# Editing a minibinder against a histidine kinase

The target was a histidine kinase from unclassified Candidatus Hydrogenedentes, possibly a single domain of it: MRELSLHLLDILENAVRAKATIIRVTILLDKASSMLVLRVEDDGPGMDLSAGQVLNPFYTTKKGKRTGLGLSLFQAAALQAGGELALDRSELGGLKVEASFLYAHVDRAPLGNIGDTIKTLAVTNPETVWICQIDGPGGAHTLILQDIMEEDPDASLFAVTEKFGKQIDAALTEASISVS

The starting minibinder: SLVRLIAEILANPGGGAVADELIAYLRRASPQMRRVLRKFREKLARNPAHRTYYEIMKRELARR

Predicted complex (target, then binder):
Amino acid sequence: MRELSLHLLDILENAVRAKATIIRVTILLDKASSMLVLRVEDDGPGMDLSAGQVLNPFYTTKKGKRTGLGLSLFQAAALQAGGELALDRSELGGLKVEASFLYAHVDRAPLGNIGDTIKTLAVTNPETVWICQIDGPGGAHTLILQDIMEEDPDASLFAVTEKFGKQIDAALTEASISVS
Amino acid sequence: SLVRLIAEILANPGGGAVADELIAYLRRASPQMRRVLRKFREKLARNPAHRTYYEIMKRELARR
Repeated sequence: MRELSLHLLDILENAVRAKATIIRVTILLDKASSMLVLRVEDDGPGMDLSAGQVLNPFYTTKKGKRTGLGLSLFQAAALQAGGELALDRSELGGLKVEASFLYAHVDRAPLGNIGDTIKTLAVTNPETVWICQIDGPGGAHTLILQDIMEEDPDASLFAVTEKFGKQIDAALTEASISVS
Repeated sequence: SLVRLIAEILANPGGGAVADELIAYLRRASPQMRRVLRKFREKLARNPAHRTYYEIMKRELARR
């Protein structure tokens, strides 16, 4: 069972390839509905939202990169856990990808290494604004890579992104969202 | 913070206090932050409504 963080990696790579200047990742556990939600938003050009075409595993962008395989696999993971995948225009101006999962579902894949996943893309794309919102029964957190850069302007990029990843991991724990 | 300033720029295409805040921010920005701001400047170039901010960023980022 492939971890949800690896599906998230595919979606984040699509946003980077779309030349987004802002990427927002949301991890939300809604206690009332018992739904886990993973959302990726960007401020890029968006996507033609003909559902059949964008969920085709062979769908490509103008740059020839396949985006449909990652989306179709993420949708399958959501459906397997009693949820769904939705594509919309983001308020940031680009694409919104939102996957939902019944949190306690026996067939839900584990979240996995969310902090490492985001850190890995942030370190290779430090000029993009990275926002991570985590909201669960234990609390809500907003983490911004560029806030860490401002707080420690002499720190290396590696140190800044390492701290970002650790803050994400800590926020998941504090929000009472299990990575397993 | 940068994200709050970006949100205000996108919401307020004019100038005034937001433009003054942007100038001050650009002058104190670290080299890493200046790279972030250069990328954001390119996004502003795509929308004529943001021309004032684009010109400010072009001048201030070219300073050094």

All structures and outcomes here came from computed predictions, and no affinity was measured.

Mutant 1. With V3Y, K43H and T52H, predicted binding strength seemed lower than for the parent, the best design so far. In the binder, Val3 had packed against target Ile131 and Ile144, Lys43 had formed a salt bridge with target Asp43, and Thr52 had lacked a steady partner. The mutant could not be placed reliably, so crowding at position 3 and lost charge at 43 were only possible explanations.

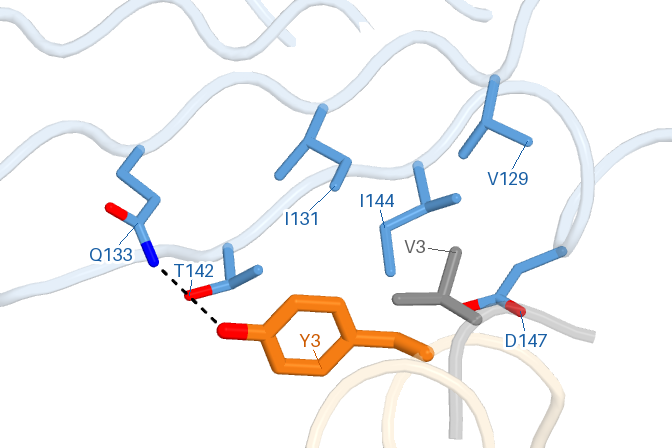
V3Y near target Val129, Ile131 and Ile144, with the old side chain gray, the new one orange and target residues blue. Each close-up shows one of several predicted models, with close polar atoms joined by dashes; the discussion ignores those that don't recur across predictions.

Mutant 2. For Y25Q, S30L and V36A, the predicted change in binding was a large decrease. Binder Tyr25 had hydrogen-bonded to target Glu150, Val36 had rested against target Glu127 and Gln146, and the loop residue Ser30 had only grazed target Pro153. No dependable arrangement emerged, perhaps because removing the ring and shrinking the valine cost too much packing.

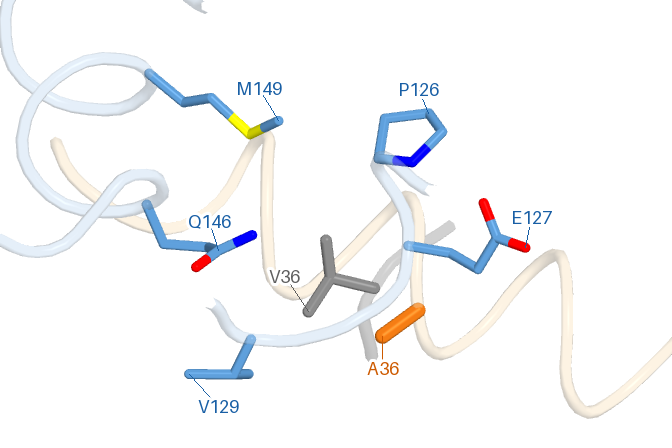
V36A overlaid on the parent's pose, near target Glu127 and Gln146.

Mutant 3. V36P and K39R were computed to give much weaker binding. In binder helix 3, Lys39 had lain against target Thr21 and Glu127, hydrogen-bonding to Thr128 and the Ala20 backbone. The mutant's placement was uncertain. Proline may have distorted the helix, or arginine's broad tip may have fitted poorly despite keeping the charge.

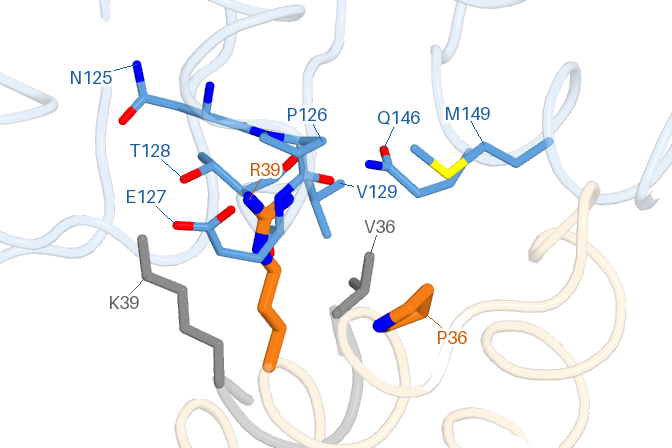
K39R and V36P overlaid on the parent's pose, near target Glu127, Thr128 and Gln146.

Mutant 4. For Y25F and V36A, the model expected binding to fall steeply. Phenylalanine kept the ring but lacked the hydroxyl for bonding to target Glu150, while alanine offered less surface to target Glu127 and Gln146. No convincing complex was found. V36A was shared with mutant 2, but both mutants also altered Tyr25, so neither position could be singled out.

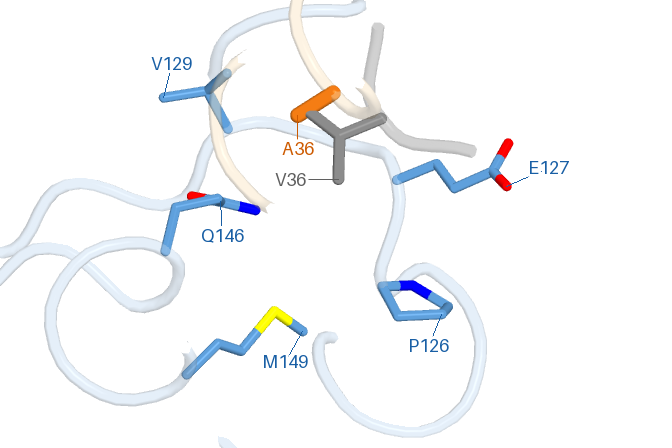
V36A beside target Glu127, Val129 and Gln146.

Mutant 5. With R28F, Q32R and K43E, modelled binding seemed far weaker than the parent's. Binder Arg28 had only brushed target Glu150, whereas Gln32 had hydrogen-bonded to the backbone of target Ala155. Replacing Lys43 with glutamate would put like charges together at target Asp43. That repulsion was plausible, but there was no trustworthy pose in which to check it.

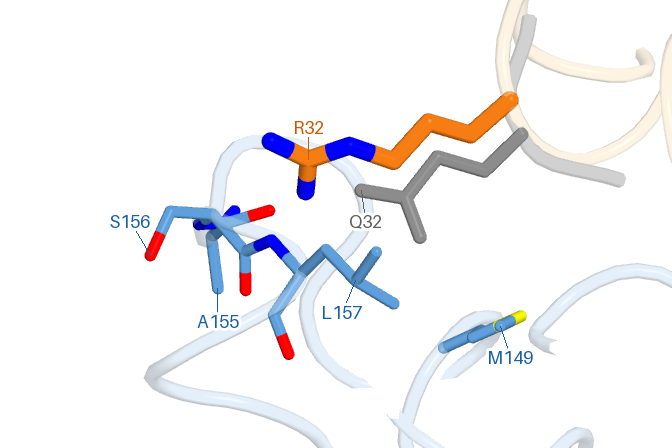
Q32R overlaid on the parent's pose, near target Met149 and Ala155.

Mutant 6. For S1R and L10R, the predicted change in binding was an increase. Binder Leu10, in helix 1, had made no lasting contact, but arginine formed a salt bridge with target Asp43 and a hydrogen bond to the Leu92 backbone. Binder Ser1 had skimmed target Asp147, to which Arg1 now bonded through its own backbone. Long, positive side chains probably suited these acidic surroundings. Both edits were carried forward.

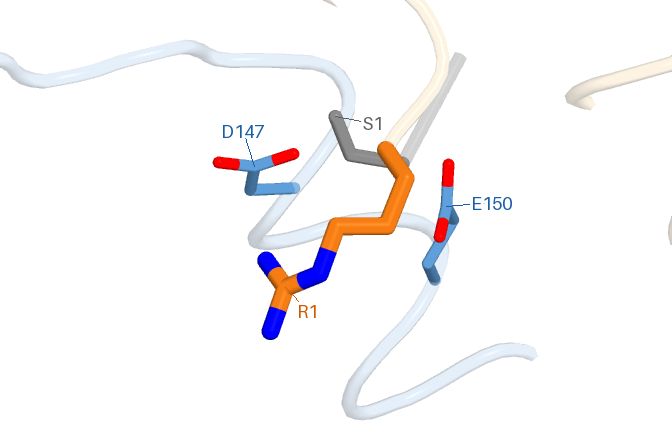
S1R beside target Asp147 and Glu150.

Mutant 7. L2Q and Y25F were computed to weaken binding greatly. Binder Leu2 had packed against target Gln146, and Tyr25 had both touched and hydrogen-bonded to target Glu150. The mutant had no well-defined position on the target. The missing hydroxyl was again a suspect, though making position 2 polar could also have mattered.

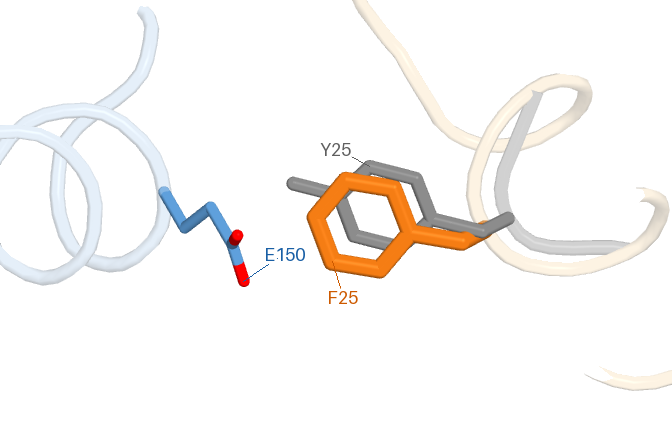
Y25F overlaid on the parent's pose, beside target Glu150.

Mutant 8. For Q32W and K39Q, the model expected binding to drop sharply. Bulky tryptophan replaced the glutamine that had bonded to target Ala155, and a shorter, neutral amide replaced the lysine that had reached target Ala20 and Thr128. Either could have broken those hydrogen bonds, but the complex was too uncertain to tell.

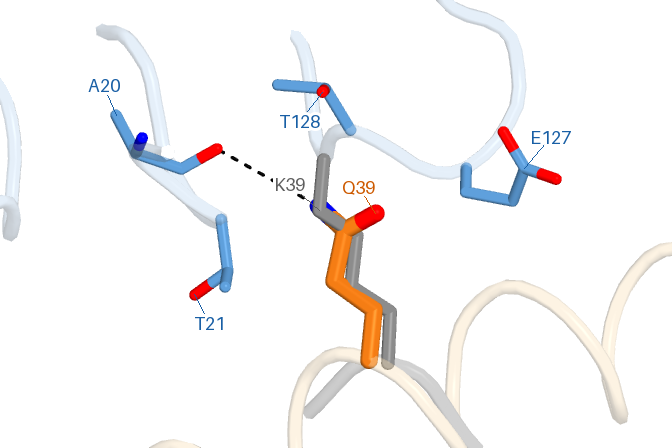
K39Q among target Ala20, Thr21, Glu127 and Thr128.

Mutant 9. With Y25D, M33I and K39I, predicted binding strength seemed far below the parent's. Binder Met33 had nestled against target Gln146, Met149 and Glu150. Without a reliable pose, each edit remained suspect: aspartate could repel target Glu150, branched isoleucine lacked methionine's flexible reach, and isoleucine at 39 could not supply lysine's side-chain hydrogen bonds.

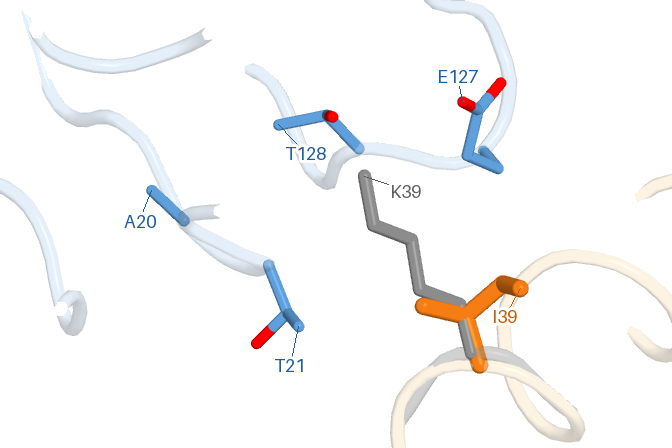
K39I among target Ala20, Thr21, Glu127 and Thr128.

Mutant 10. For Q32R, K43H and M57L, the prediction was an increase in binding. Binder Arg32 kept the bond to target Ala155 and added packing against Met149, a plausible benefit of its length. His43 stayed against target Thr21 and Asp43 without lysine's hydrogen bond, and position 57 had no steady partner before or after. Elsewhere, binder Arg35 gained a salt bridge with target Glu127, while binder Arg1 and Leu2 lost contacts. All three edits entered the parent, although Q32R and K43H had each appeared in a losing combination.

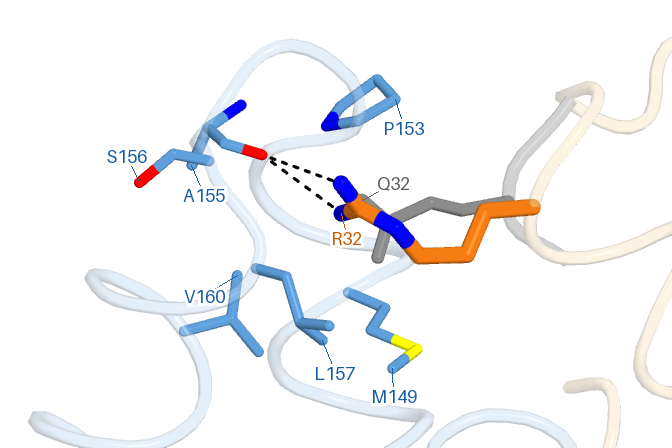
Q32R near target Met149, Ala155 and Leu157.

Mutant 11. V3Y, E21R and T52H were computed to give tighter binding. Binder Val3 had touched target Val129 and Ile144 in this parent, and tyrosine extended that to Ile22 and Ile131. Its ring probably covered these hydrophobic strand residues better, while binder positions 21 and 52 remained without stable contacts. All three edits were kept. The parent now held every edit from mutant 1, suggesting that their effect depended on the surrounding sequence.

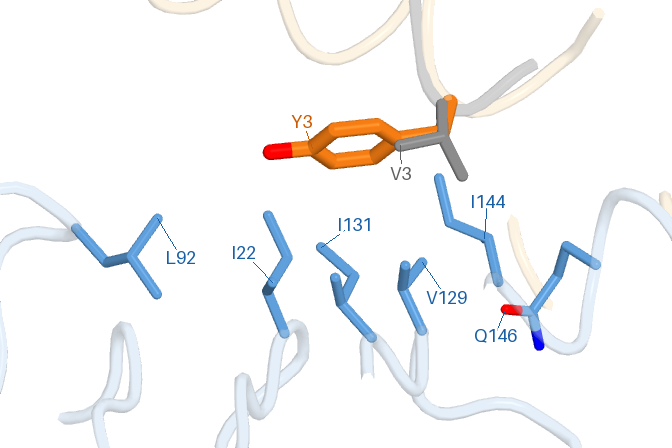
V3Y among target Ile22, Val129, Ile131 and Ile144.

Mutant 12. For I6V, R35Q and R46W, the model expected binding to fall a long way. Binder Gln35 only grazed target Glu127, where arginine had made a salt bridge, and Trp46 lost arginine's hydrogen bond to the backbone of target Asp43. Position 6 was marginal before and after, so the lost arginines were the likelier cause.

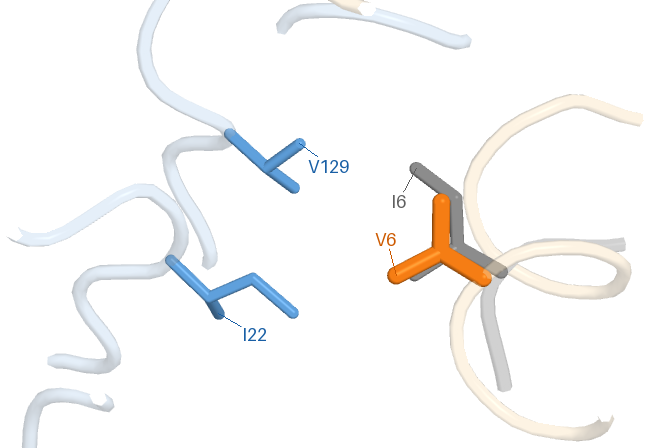
I6V beside target Ile22 and Val129.

Mutant 13. With R1H, Y25L and K39N, modelled binding seemed much weaker than the parent's. Binder His1 lost arginine's salt bridge with target Glu151, and Leu25 scarcely reached target Glu150. Asn39 bonded to the backbone of target Glu127 but gave up Ala20, Thr21 and Thr128. The shorter side chains apparently could not sustain the parent's polar contacts.

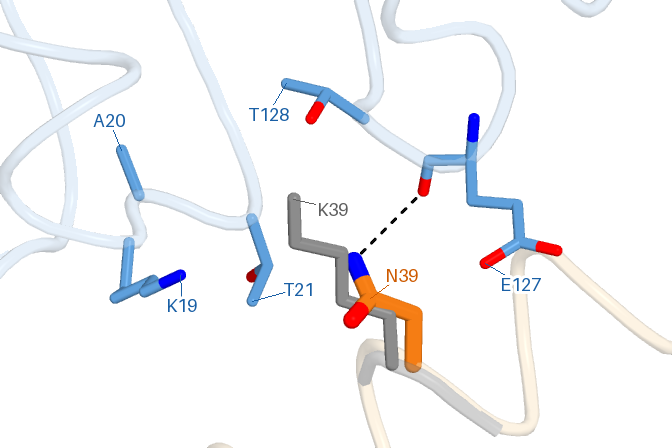
K39N near target Ala20, Thr21, Glu127 and Thr128.

Mutant 14. For R1S, Y3V and M33E, the predicted change in binding was a steep decrease. The reversions removed the charge paired with target Glu151 and the ring covering the hydrophobic strands. M33E put an acid where methionine had packed beside target Glu150, possibly causing repulsion, although the mutant's contacts could not be established.

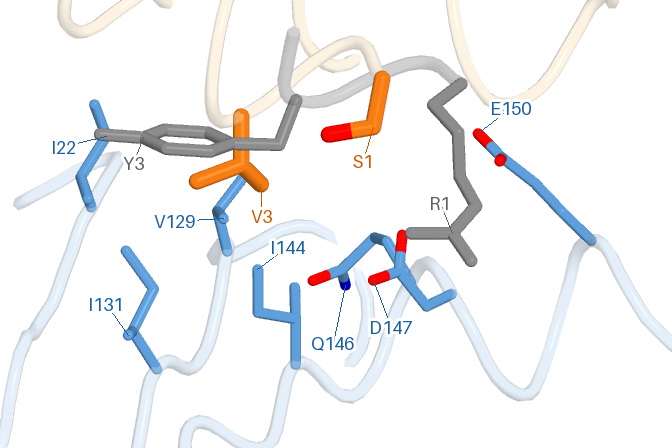
Y3V and R1S near target Ile22, Ile131, Ile144 and Asp147.

Mutant 15. R32P and M33Q were computed to give far weaker binding. Binder Pro32 still touched target Met149 but lost the bond to Ala155. Gln33 gave up methionine's packing and retained only a glancing contact with target Glu150. Binder Tyr3 and Arg10 also lost packing, against target Ile22 and Leu92 respectively, suggesting that the disturbance spread to helix 1.

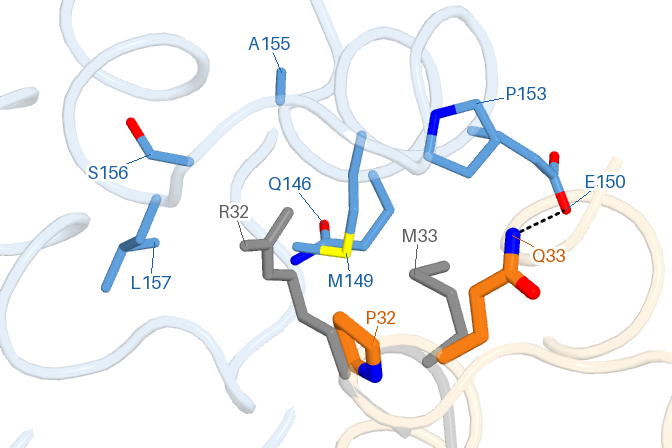
R32P and M33Q near target Gln146, Met149, Glu150 and Ala155.

Mutant 16. For R41M and Y53D, the model expected binding to rise. Neither position contacted the target steadily before or after, so direct contacts did not explain the gain. Elsewhere, binder Leu2 and Phe40 gained packing against target Gln146 and Ile22 respectively, and His43 bonded to the backbone of target Asp43. Binder Arg10 lost target Ile22, and Lys39 lost its bond to target Ala20. The helices may have settled differently. Both edits were kept.

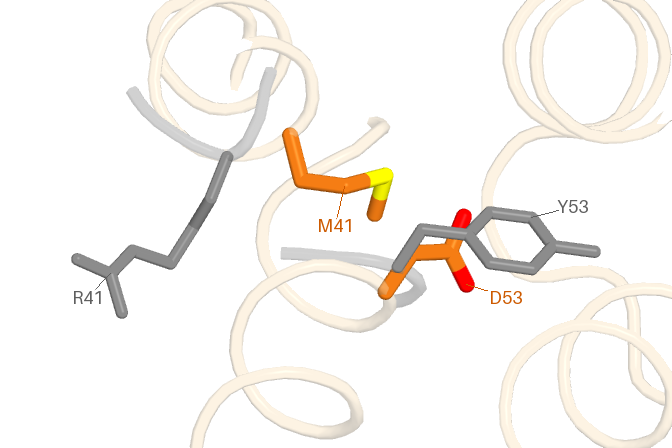
R41M and Y53D, with no target residue near enough to draw.

Mutant 16 was the best design overall, with predicted binding far stronger than at the start. It carried S1R, V3Y, L10R, E21R, Q32R, R41M, K43H, T52H, Y53D and M57L.

Its sequence: RLYRLIAEIRANPGGGAVADRLIAYLRRASPRMRRVLRKFMEHLARNPAHRHDYEILKRELARR

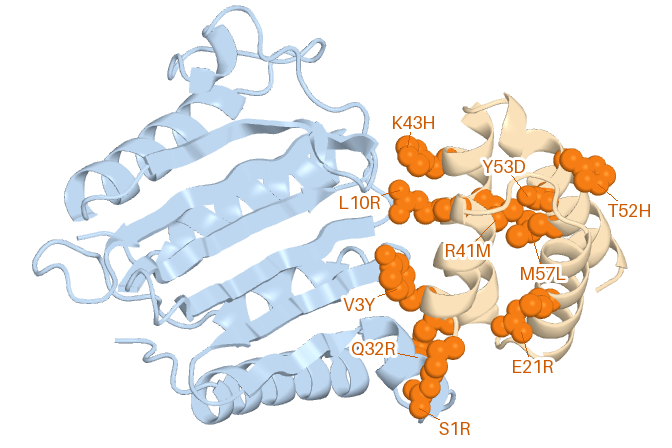
The final complex, with the target pale blue, the binder pale orange and side chains that differ from the start as orange spheres.

The predictions favored a binder that combined hydrophobic packing with positive charge near the target's acids. At the binder's N-terminal end, that meant Arg1 by target Glu151, Leu2 against target Gln146, a large aromatic Tyr3 over the hydrophobic strands, and Arg10 reaching the backbone of target Glu91 and Leu92. In helix 2, Tyr25 offered both a ring and a hydroxyl to target Glu150.

Binder helix 3 carried much of the rest. The favored side chains were long and basic at Arg32, Arg35 and Lys39, meeting target Ala155, Glu127 and Thr128 respectively, and nonpolar at Met33, Val36 and Phe40. Position 43 accommodated lysine or histidine beside target Asp43.

The predictions disfavored designs with proline in helix 3, acids facing target Asp43 or Glu150, or replacements for binder Tyr25, Met33, Val36 or Lys39. Every mutant combined several edits, so these preferences for individual positions remained inferences.